# Designing a Minibinder for Bacterial Gluconokinase

The target is bacterial gluconokinase.

Target sequence: MSEPEAQETSRGPGPRVVVVMGVSGSGKSTVGACLAERLGWRFADGDDFHSAGDVARMRSGHALTDADRAPWLAAVAAWIGSRLAAGEGGVVACSALKRRYRDILRAGRPEVGLVYLEGSRALVAGRIAARRGHFMPASLLDSQFAALEEPEADESVLSVGIEEAPAAIVEAILDGLCLEPETLDR

Starting binder sequence: QKEKEKKALAKDFVRLIKIAPKNFDDEFTEIFAFAFINQYIDEFGEDFVEFLYSKYEELRKEHQEQ

Modelled complex:
Amino acid sequence: MSEPEAQETSRGPGPRVVVVMGVSGSGKSTVGACLAERLGWRFADGDDFHSAGDVARMRSGHALTDADRAPWLAAVAAWIGSRLAAGEGGVVACSALKRRYRDILRAGRPEVGLVYLEGSRALVAGRIAARRGHFMPASLLDSQFAALEEPEADESVLSVGIEEAPAAIVEAILDGLCLEPETLDR
Amino acid sequence: QKEKEKKALAKDFVRLIKIAPKNFDDEFTEIFAFAFINQYIDEFGEDFVEFLYSKYEELRKEHQEQ
């Protein structure tokens, strides 16, 4: 009876941790939380990993350097590593707007999948305007798009348009990454 | 299980520290490494953290020699 070893084969080719990236207002947290719920995985909002000092600096309008972001990226990378080391899944929302940030978060690990929530500036602006308490200065949205280095073909990033409702986006992610929703032990 | 997790995390750390200098300067890499290591003090204790620091020093010296 070799069925006890099915754990090795049940781990399939799909990722075990998914990073949901995109500009502010693209729906990373909403989509990421829904995806995690469907998979029975933990969800982390990467913005929660910033120090209070870095938050204060961003509020005052100071641009953060790579070195300023290093503790933030380390915390996200450590969260990813911990999920993988425990043999558990995870979804983390993280803007990851620059390629070098994506490279260090993935670190050549095929178990880490990236999803880019793709939307035009107009679409994102419209989504922000439709939300109550929606005020985001145009300059902040512009800076997000200016900083965005869209995933290149060699990055193996799944791009999903944000025109659809979050549930449909989550279905596209599940299909594109070959992930199975949680159905066990309901 | 903790020993399996420590082994996997050490591999992750080595991988991250080898990748960081390709796109980032020494200041970023050092801050990143120490911040990463410090995530694990509560769960895995000082001996594991010291092991990772020693690994970082090894990798830093190897990078300088290249």
């Amino acid at each position: 009876m070799s069925e006890p070893e099915a754990q090795e084969t049940s781990r399939g080719p799909g990722p075990r941790v998914v990073v949901v990236m995109g500009v502010s207002g693209s729906g990373k947290s909403t989509v990421g939380a829904c995806l995690a719920e469907r998979l029975g995985w933990r969800f982390a909002d990467g913005d929660d990993f910033h120090s209070a000092g870095d938050v204060a600096r961003m509020r005052s309008g100071h641009a953060l350097t790579d070195a300023d972001r290093a503790p933030w990226l380390a915390a996200v990378a450590a969260w990813i590593g911990s999920r993988l080391a425990a043999g558990e899944g995870g979804v983390v929302a993280c803007s990851a707007l620059k390629r070098r940030y994506r490279d260090i978060l993935r670190a050549g690990r095929p178990e880490v999948g990236l999803v880019y929530l793709e939307g035009s500036r107009a679409l994102v602006a419209g989504r922000i305007a439709a939300r109550r308490g929606h005020f985001m200065p145009a300059s902040l949205l512009d800076s997000q798009f200016a900083a965005l280095e869209e995933p290149e073909a060699d990055e193996s990033v799944l791009s999903v348009g944000i025109e659809e409702a979050p549930a449909a986006i989550v279905e596209a992610i599940l299909d594109g990454l070959c992930l199975e929703p949680e159905t066990l032990d309901r | 299980q903790k020993e399996k997790e420590k082994k996997a995390l050490a591999k992750d750390f080595v991988r991250l520290i080898k990748i960081a200098p390709k796109n980032f300067d020494d200041e970023f890499t050092e801050i990143f490494a120490f911040a990463f290591i410090n995530q694990y003090i509560d769960e895995f204790g000082e001996d594991f953290v010291e092991f990772l620091y020693s690994k970082y020093e090894e990798l830093r010296k190897e990078h300088q020699e290249q």

All structures and binding outcomes described here are computed predictions, not measurements.

## Variant 1: E5D and D12Q

In the binder's first helix, Glu5 rests against target Ala85 and Ala86, and Asp12 forms a salt bridge with target Arg109. Judged against the starting design, E5D with D12Q confers diminished predicted binding.

Asp5 scarcely reaches the alanines, while Gln12 hydrogen-bonds to Arg109 and meets target Gly81 and Leu84. This variant alone cannot show which substitution is responsible, and neither is kept.

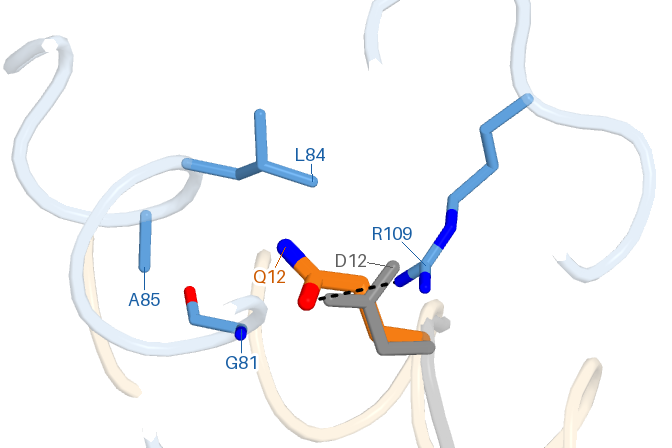
D12Q beside target Gly81, Leu84, Ala85 and Arg109, with the old side chain gray, the new one orange and target residues blue. Each close-up shows one of several predicted models, with close polar atoms joined by dashes; the text follows the consensus of the predictions, so the two can differ.

## Variant 2: E5D

Here only binder Glu5, against target Ala85 and Ala86, is changed. Grafting E5D onto the starting design loosens its modelled grip.

Those contacts fade, and binder Tyr40 loses its hydrogen bond to target Ser82. Aspartate, one methylene shorter, probably offers too little nonpolar surface to the alanines. Glu5 stays.

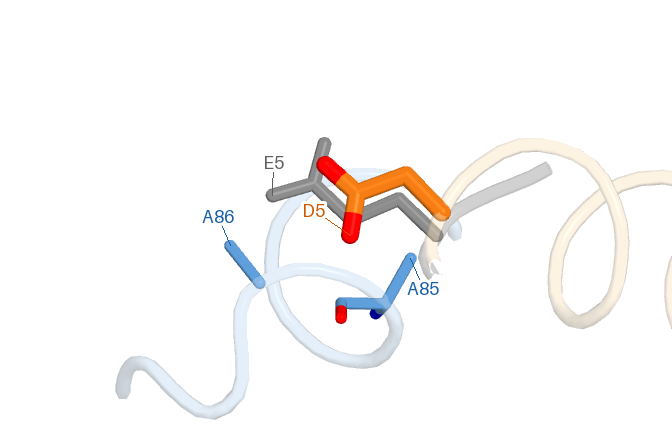
E5D beside target Ala85 and Ala86.

## Variant 3: R15M

Arg15, in the binder's first helix, lies against target Ala107 and Arg109. With R15M, the binder is expected to bind about as tightly as before.

Met15 retains only the Ala107 contact. Relief of repulsion between the arginines may offset the lost packing. The substitution is not adopted.

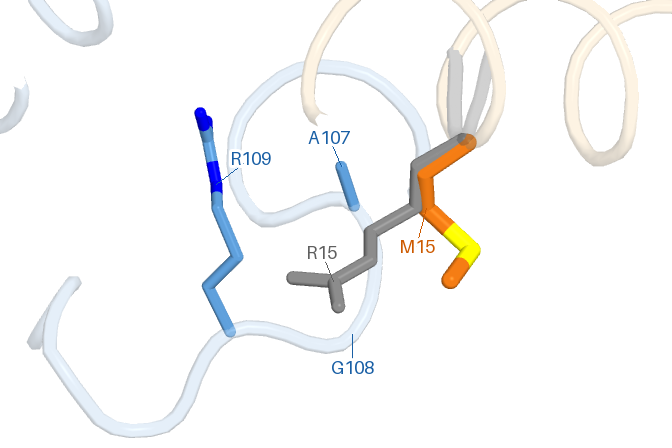
R15M beside target Ala107, Gly108 and Arg109.

## Variant 4: L9D

Leu9, also in the binder's first helix, covers target Gly81 and Ala85. Relative to the starting design, L9D weakens the predicted association.

Asp9 only grazes this patch. Binder Glu5 also loses Ala85, and binder Tyr40 loses its packing and hydrogen bond with target Ala78. A short, charged side chain seems poorly suited to this nonpolar surface, and Leu9 stays.

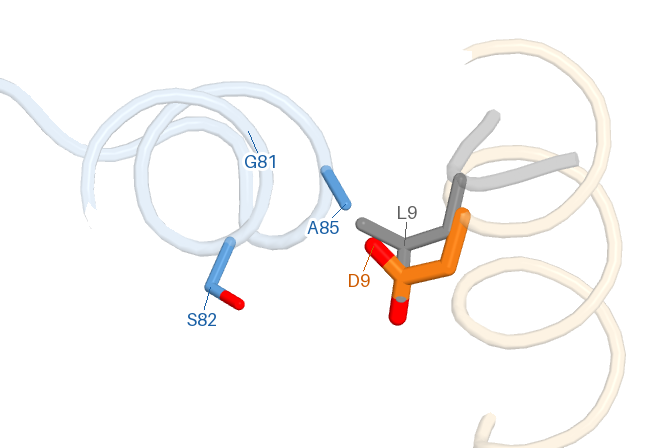
L9D beside target Gly81, Ser82 and Ala85.

## Variant 5: L16E

Farther along the same helix, binder Leu16 contacts target Ile104 and Ala107. Compared with the starting design, L16E greatly diminishes predicted binding and is discarded.

No reliable bound structure emerges, so the new contacts are unknown. A likely cause is the cost of burying a negative charge against hydrophobic residues.

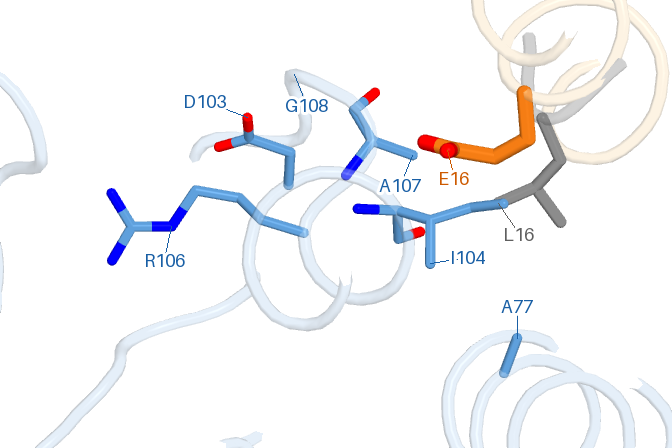
L16E laid onto the earlier design's pose, near target Ala77, Asp103, Ile104 and Ala107.

## Variant 6: L9M

Methionine now replaces binder Leu9 over target Gly81 and Ala85. Introducing L9M into the starting design loosens its computed grip.

Met9 contacts target Ser82 and Ala85, and the hydrogen bond from binder Tyr40 to Ser82 disappears. Together with L9D, this suggests that the position depends on shape as well as hydrophobicity. Leu9 is retained.

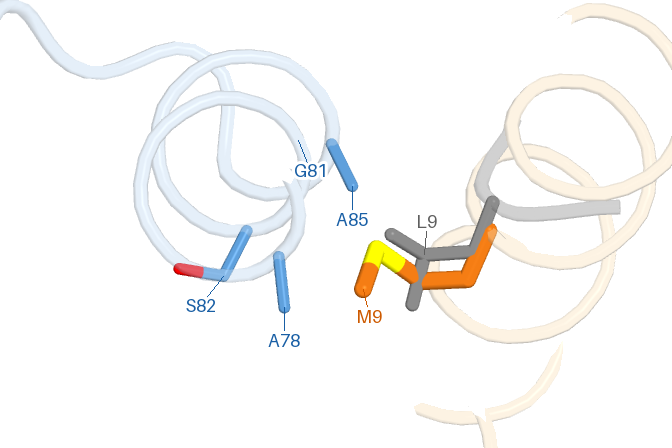
L9M beside target Ala78, Gly81, Ser82 and Ala85.

## Variant 7: A8F and I31K

Binder Ala8 touches target Ala85, while Ile31, in the binder's second helix, sits against target Ala70 and Pro71. With A8F and I31K, the binder is expected to bind more tightly.

Phe8 reaches target Leu84 as well as Ala85. Lys31 shifts to target Ala67, which binder Phe28 now also touches, although binder Tyr40 loses its hydrogen bond to target Ser82. The ring's broader packing plausibly helps, but neither substitution is tested alone. Both are carried forward in the best design so far.

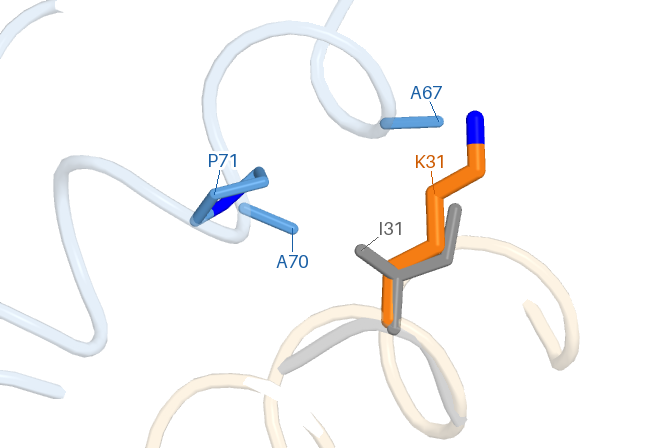
I31K beside target Ala67, Ala70 and Pro71.

## Variant 8: L16N and F28W

Binder Leu16 meets target Ile104 and Ala107, and Phe28, in the binder's second helix, spans target Asp66, Ala67, Ala70, Leu73 and Ile104. Relative to the best design so far, L16N with F28W hardly alters the predicted association.

Asn16 makes only glancing contacts. Trp28 keeps Asp66, Ala70 and Leu73 and hydrogen-bonds to the Asp66 backbone. That bond may compensate for lost packing, and neutral asparagine may be easier to bury than glutamate. Neither substitution is kept.

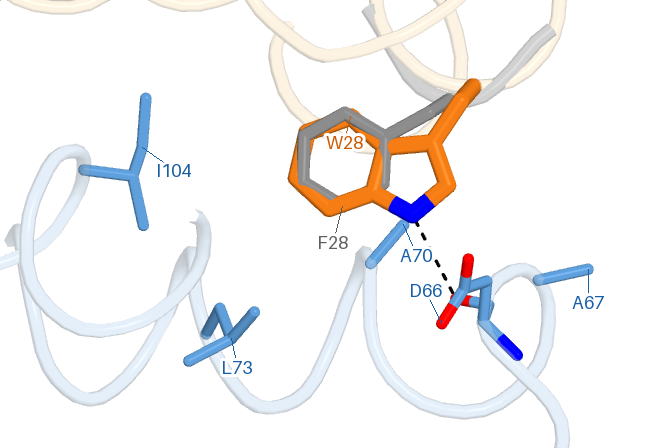
F28W beside target Asp66, Ala67, Ala70, Leu73 and Ile104.

## Variant 9: N23M

Asn23, at the end of the binder's first helix, touches target Arg100. Judged against the best design so far, N23M confers essentially no change in predicted binding.

Met23 lies against target Asp103 and Ile104, and its backbone hydrogen-bonds to Arg100. These added contacts bring no evident benefit, and Asn23 stays.

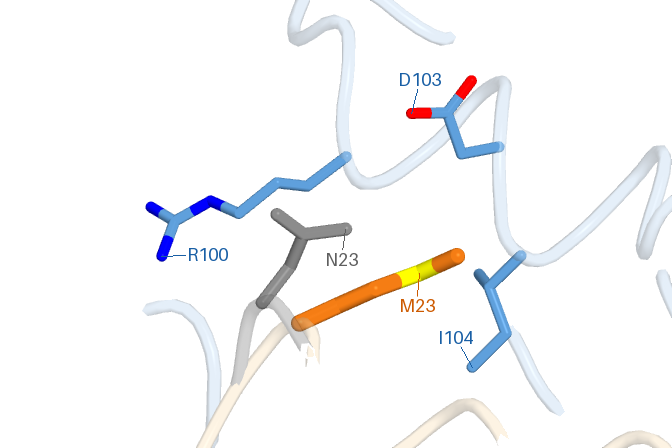
N23M beside target Arg100, Asp103 and Ile104.

## Variant 10: F8E and A35N

Binder Phe8 covers target Leu84 and Ala85, and Ala35, in the binder's second helix, touches target Pro71. Grafting F8E and A35N onto the best design so far loosens its modelled grip.

Asn35 still meets Pro71, but Glu8 reaches only Ala85. Losing the hydrophobic contact with Leu84 is a plausible cause, though A35N may contribute. Both are dropped.

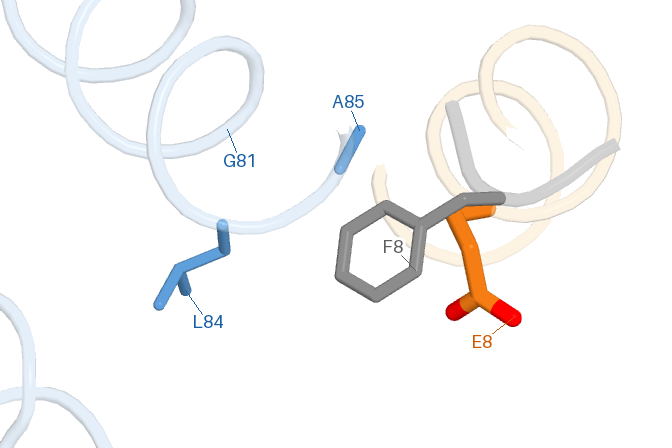
F8E beside target Gly81, Leu84 and Ala85.

## Variant 11: F28V and Q39I

In the binder's second helix, Phe28 stretches from target Asp66 to Leu73 and Ile104, and Gln39 rests on target Ala75 and Ala78. With F28V and Q39I, the binder is expected to bind less tightly.

Ile39 adds a contact with target Ala74, but Val28 touches only target Asp66 and Ala67. Valine probably leaves empty the hydrophobic space the ring filled, although the substitutions are not tested separately. Neither is kept.

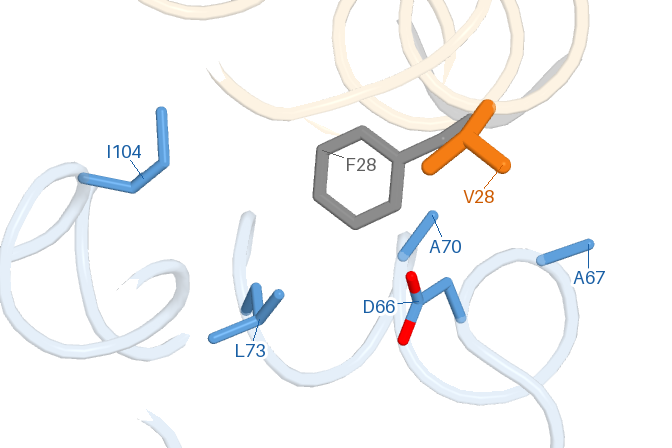
F28V beside target Asp66, Ala67, Ala70, Leu73 and Ile104.

## Variant 12: I19S and F32P

Binder Ile19 touches target Ala107, and binder Phe32 nestles among target Leu73, Ala74, Ala77 and Ile104. Relative to the best design so far, I19S with F32P sharply weakens the predicted association, and the pair is discarded.

The binder cannot be placed with confidence. Both substitutions remove hydrophobic surface, and proline, which lacks a backbone amide hydrogen, may also disrupt the second helix.

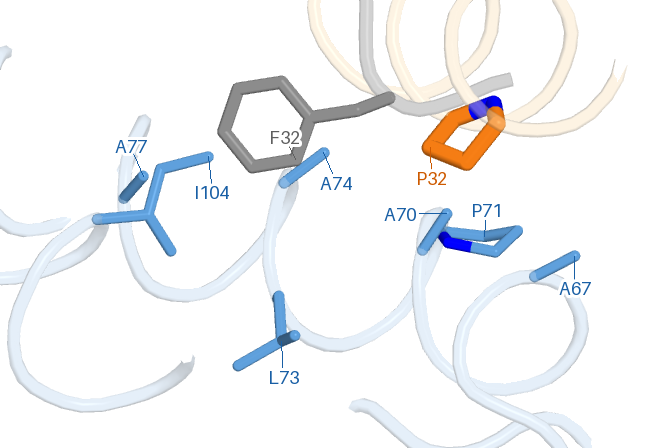
F32P laid onto the earlier design's pose, near target Leu73, Ala74, Ala77 and Ile104.

## Variant 13: E5I and N23K

Toward opposite ends of the binder's first helix, Glu5 contacts target Ala85 and Ala86, and Asn23 contacts target Arg100. Compared with the best design so far, E5I with N23K leaves predicted binding about the same.

Ile5 keeps Ala85, Lys23 forms a salt bridge with target Asp103, and binder Leu16 loses target Ala107. Gains and losses may cancel, or the bridge may add little because its charges must shed water. Neither substitution is adopted.

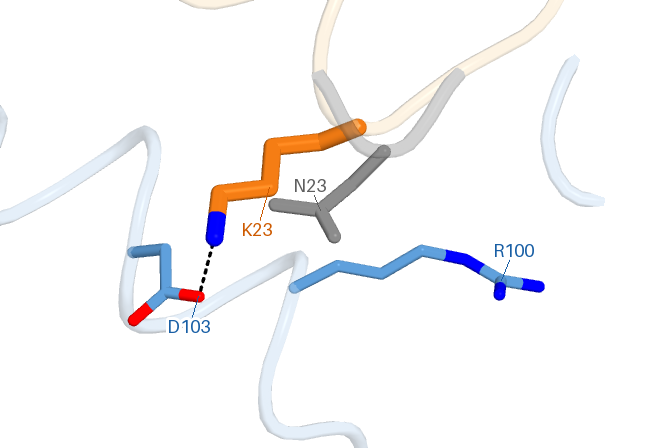
N23K beside target Arg100 and Asp103.

## Variant 14: N23M and E27K

Binder Asn23 adjoins target Arg100, and Glu27, early in the binder's second helix, touches target Ala67. Grafting N23M and E27K onto the best design so far leaves its computed grip largely unchanged.

Met23 again meets target Asp103 and Ile104, and Lys27 keeps Ala67. Since N23M alone is also neutral, the charge at position 27 appears to matter little. Both are set aside.

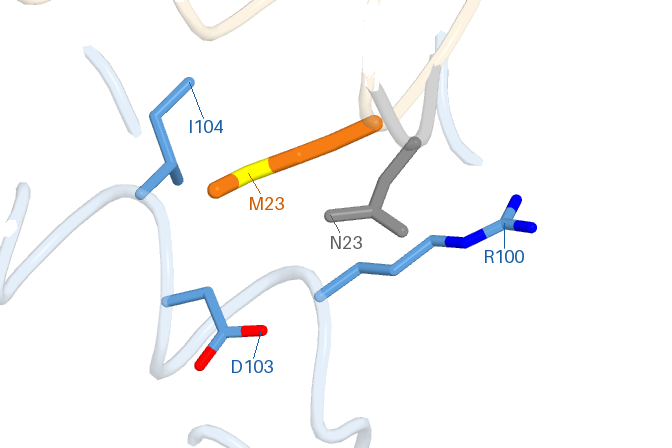
N23M beside target Arg100, Asp103 and Ile104.

## Variant 15: F8Y

The ring of binder Phe8 lies over target Leu84 and Ala85. With F8Y, the binder is expected to bind about as tightly.

Tyr8 makes the same contacts, suggesting that the ring does the packing and the hydroxyl adds little. Phe8 stays.

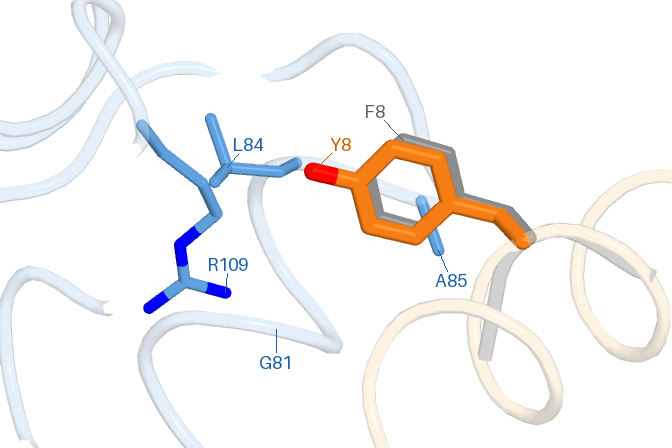
F8Y beside target Gly81, Leu84, Ala85 and Arg109.

## Variant 16: A20I and F24D

Binder Ala20 just brushes target Ile104, while Phe24, in the loop between the binder's helices, contacts target Asp66, Arg100, Tyr101 and Ile104. Relative to the best design so far, A20I with F24D weakens the predicted association.

Ile20 now packs against Ile104, but Asp24 retains only a marginal contact with Arg100, which binder Asn23 no longer touches. Losing the ring probably outweighs the packing gained elsewhere, though neither substitution is isolated. Both are dropped.

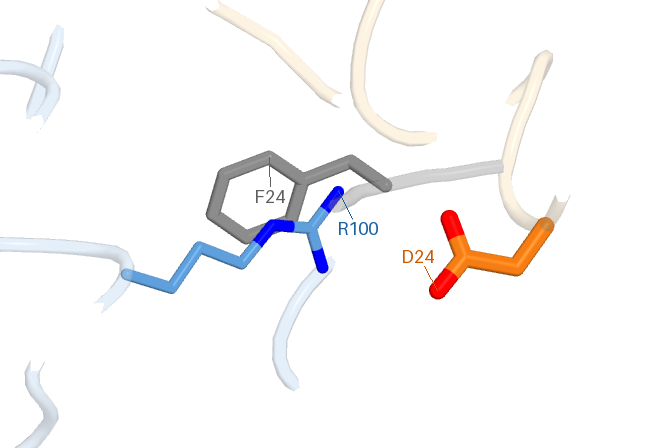
F24D near target Arg100, with the old binder laid onto the new pose.

## Variant 17: F36H

Phe36, in the binder's second helix, covers target Ala77 and Ala78. Judged against the best design so far, F36H confers greatly diminished predicted binding.

There is no dependable model of the complex to inspect. Histidine's smaller, more polar ring is presumably a poor partner for alanine methyl groups. Phe36 is retained.

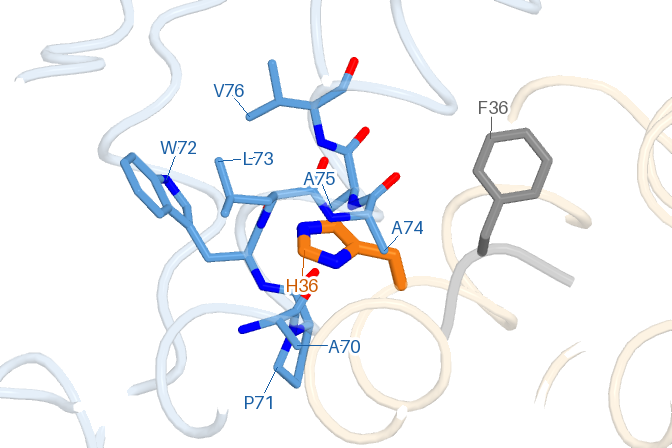
F36H laid onto the earlier design's pose, with target residues Ala70 through Val76.

## Variant 18: D12L

Binder Asp12 still forms its salt bridge with target Arg109. Grafting D12L onto the best design so far improves its modelled grip, and the substitution is kept.

Leu12 packs against Arg109. Binder Arg15 no longer sits close to that like charge and hydrogen-bonds to the backbone of target Ala107, although binder Leu16 loses its Ala107 contact. Binder Tyr40 regains its hydrogen bond to target Ser82. Nonpolar packing and these adjustments appear to be worth more than the salt bridge.

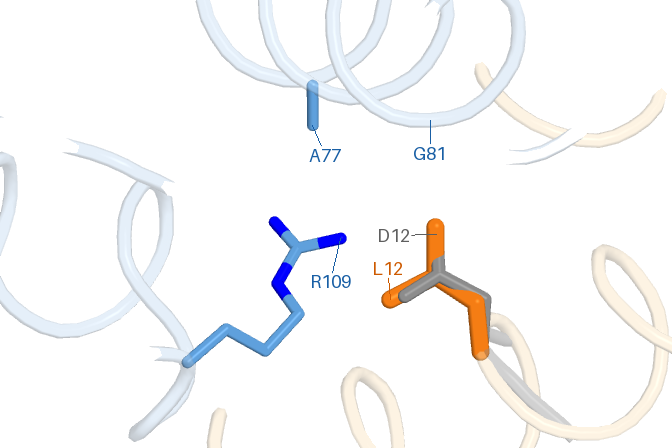
D12L beside target Ala77, Gly81 and Arg109.

## What the target wants from a binder

The best design overall is variant 18, which carries A8F, D12L and I31K. It is predicted to bind better than the starting design, and its interface is modelled with confidence.

Final binder sequence: QKEKEKKFLAKLFVRLIKIAPKNFDDEFTEKFAFAFINQYIDEFGEDFVEFLYSKYEELRKEHQEQ

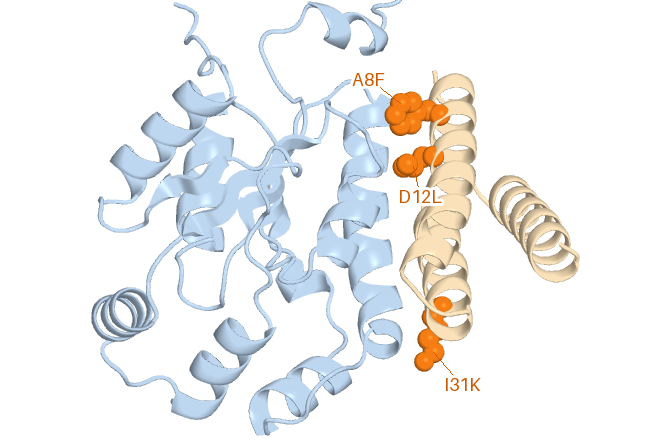
The final complex, with the target pale blue, the binder pale orange and side chains that differ from the start as orange spheres.

The predictions favor a hydrophobic binder face laid across the target's alanine-rich surface and Ile104. Its core appears to be binder Phe24, Phe28, Phe32 and Phe36, supported by Leu9 and Leu16, although only Phe36 among those rings is changed alone. They also favor an aromatic ring at binder position 8, over target Leu84 and Ala85, and leucine over aspartate at position 12, against target Arg109. Binder Arg15 and Tyr40 supply hydrogen bonds, while the separate value of Lys31 is unknown. Binder positions 15, 23 and 27 tolerate the replacements tried.

The models argue against negative charge at binder positions 9 and 16, aspartate at 5, methionine at 9 and histidine at 36. Paired substitutions also caution against exchanging the rings at 8, 24 and 28 for small or acidic side chains, and against proline at 32. Overall, the predictions favor well-fitted nonpolar side chains over salt bridges.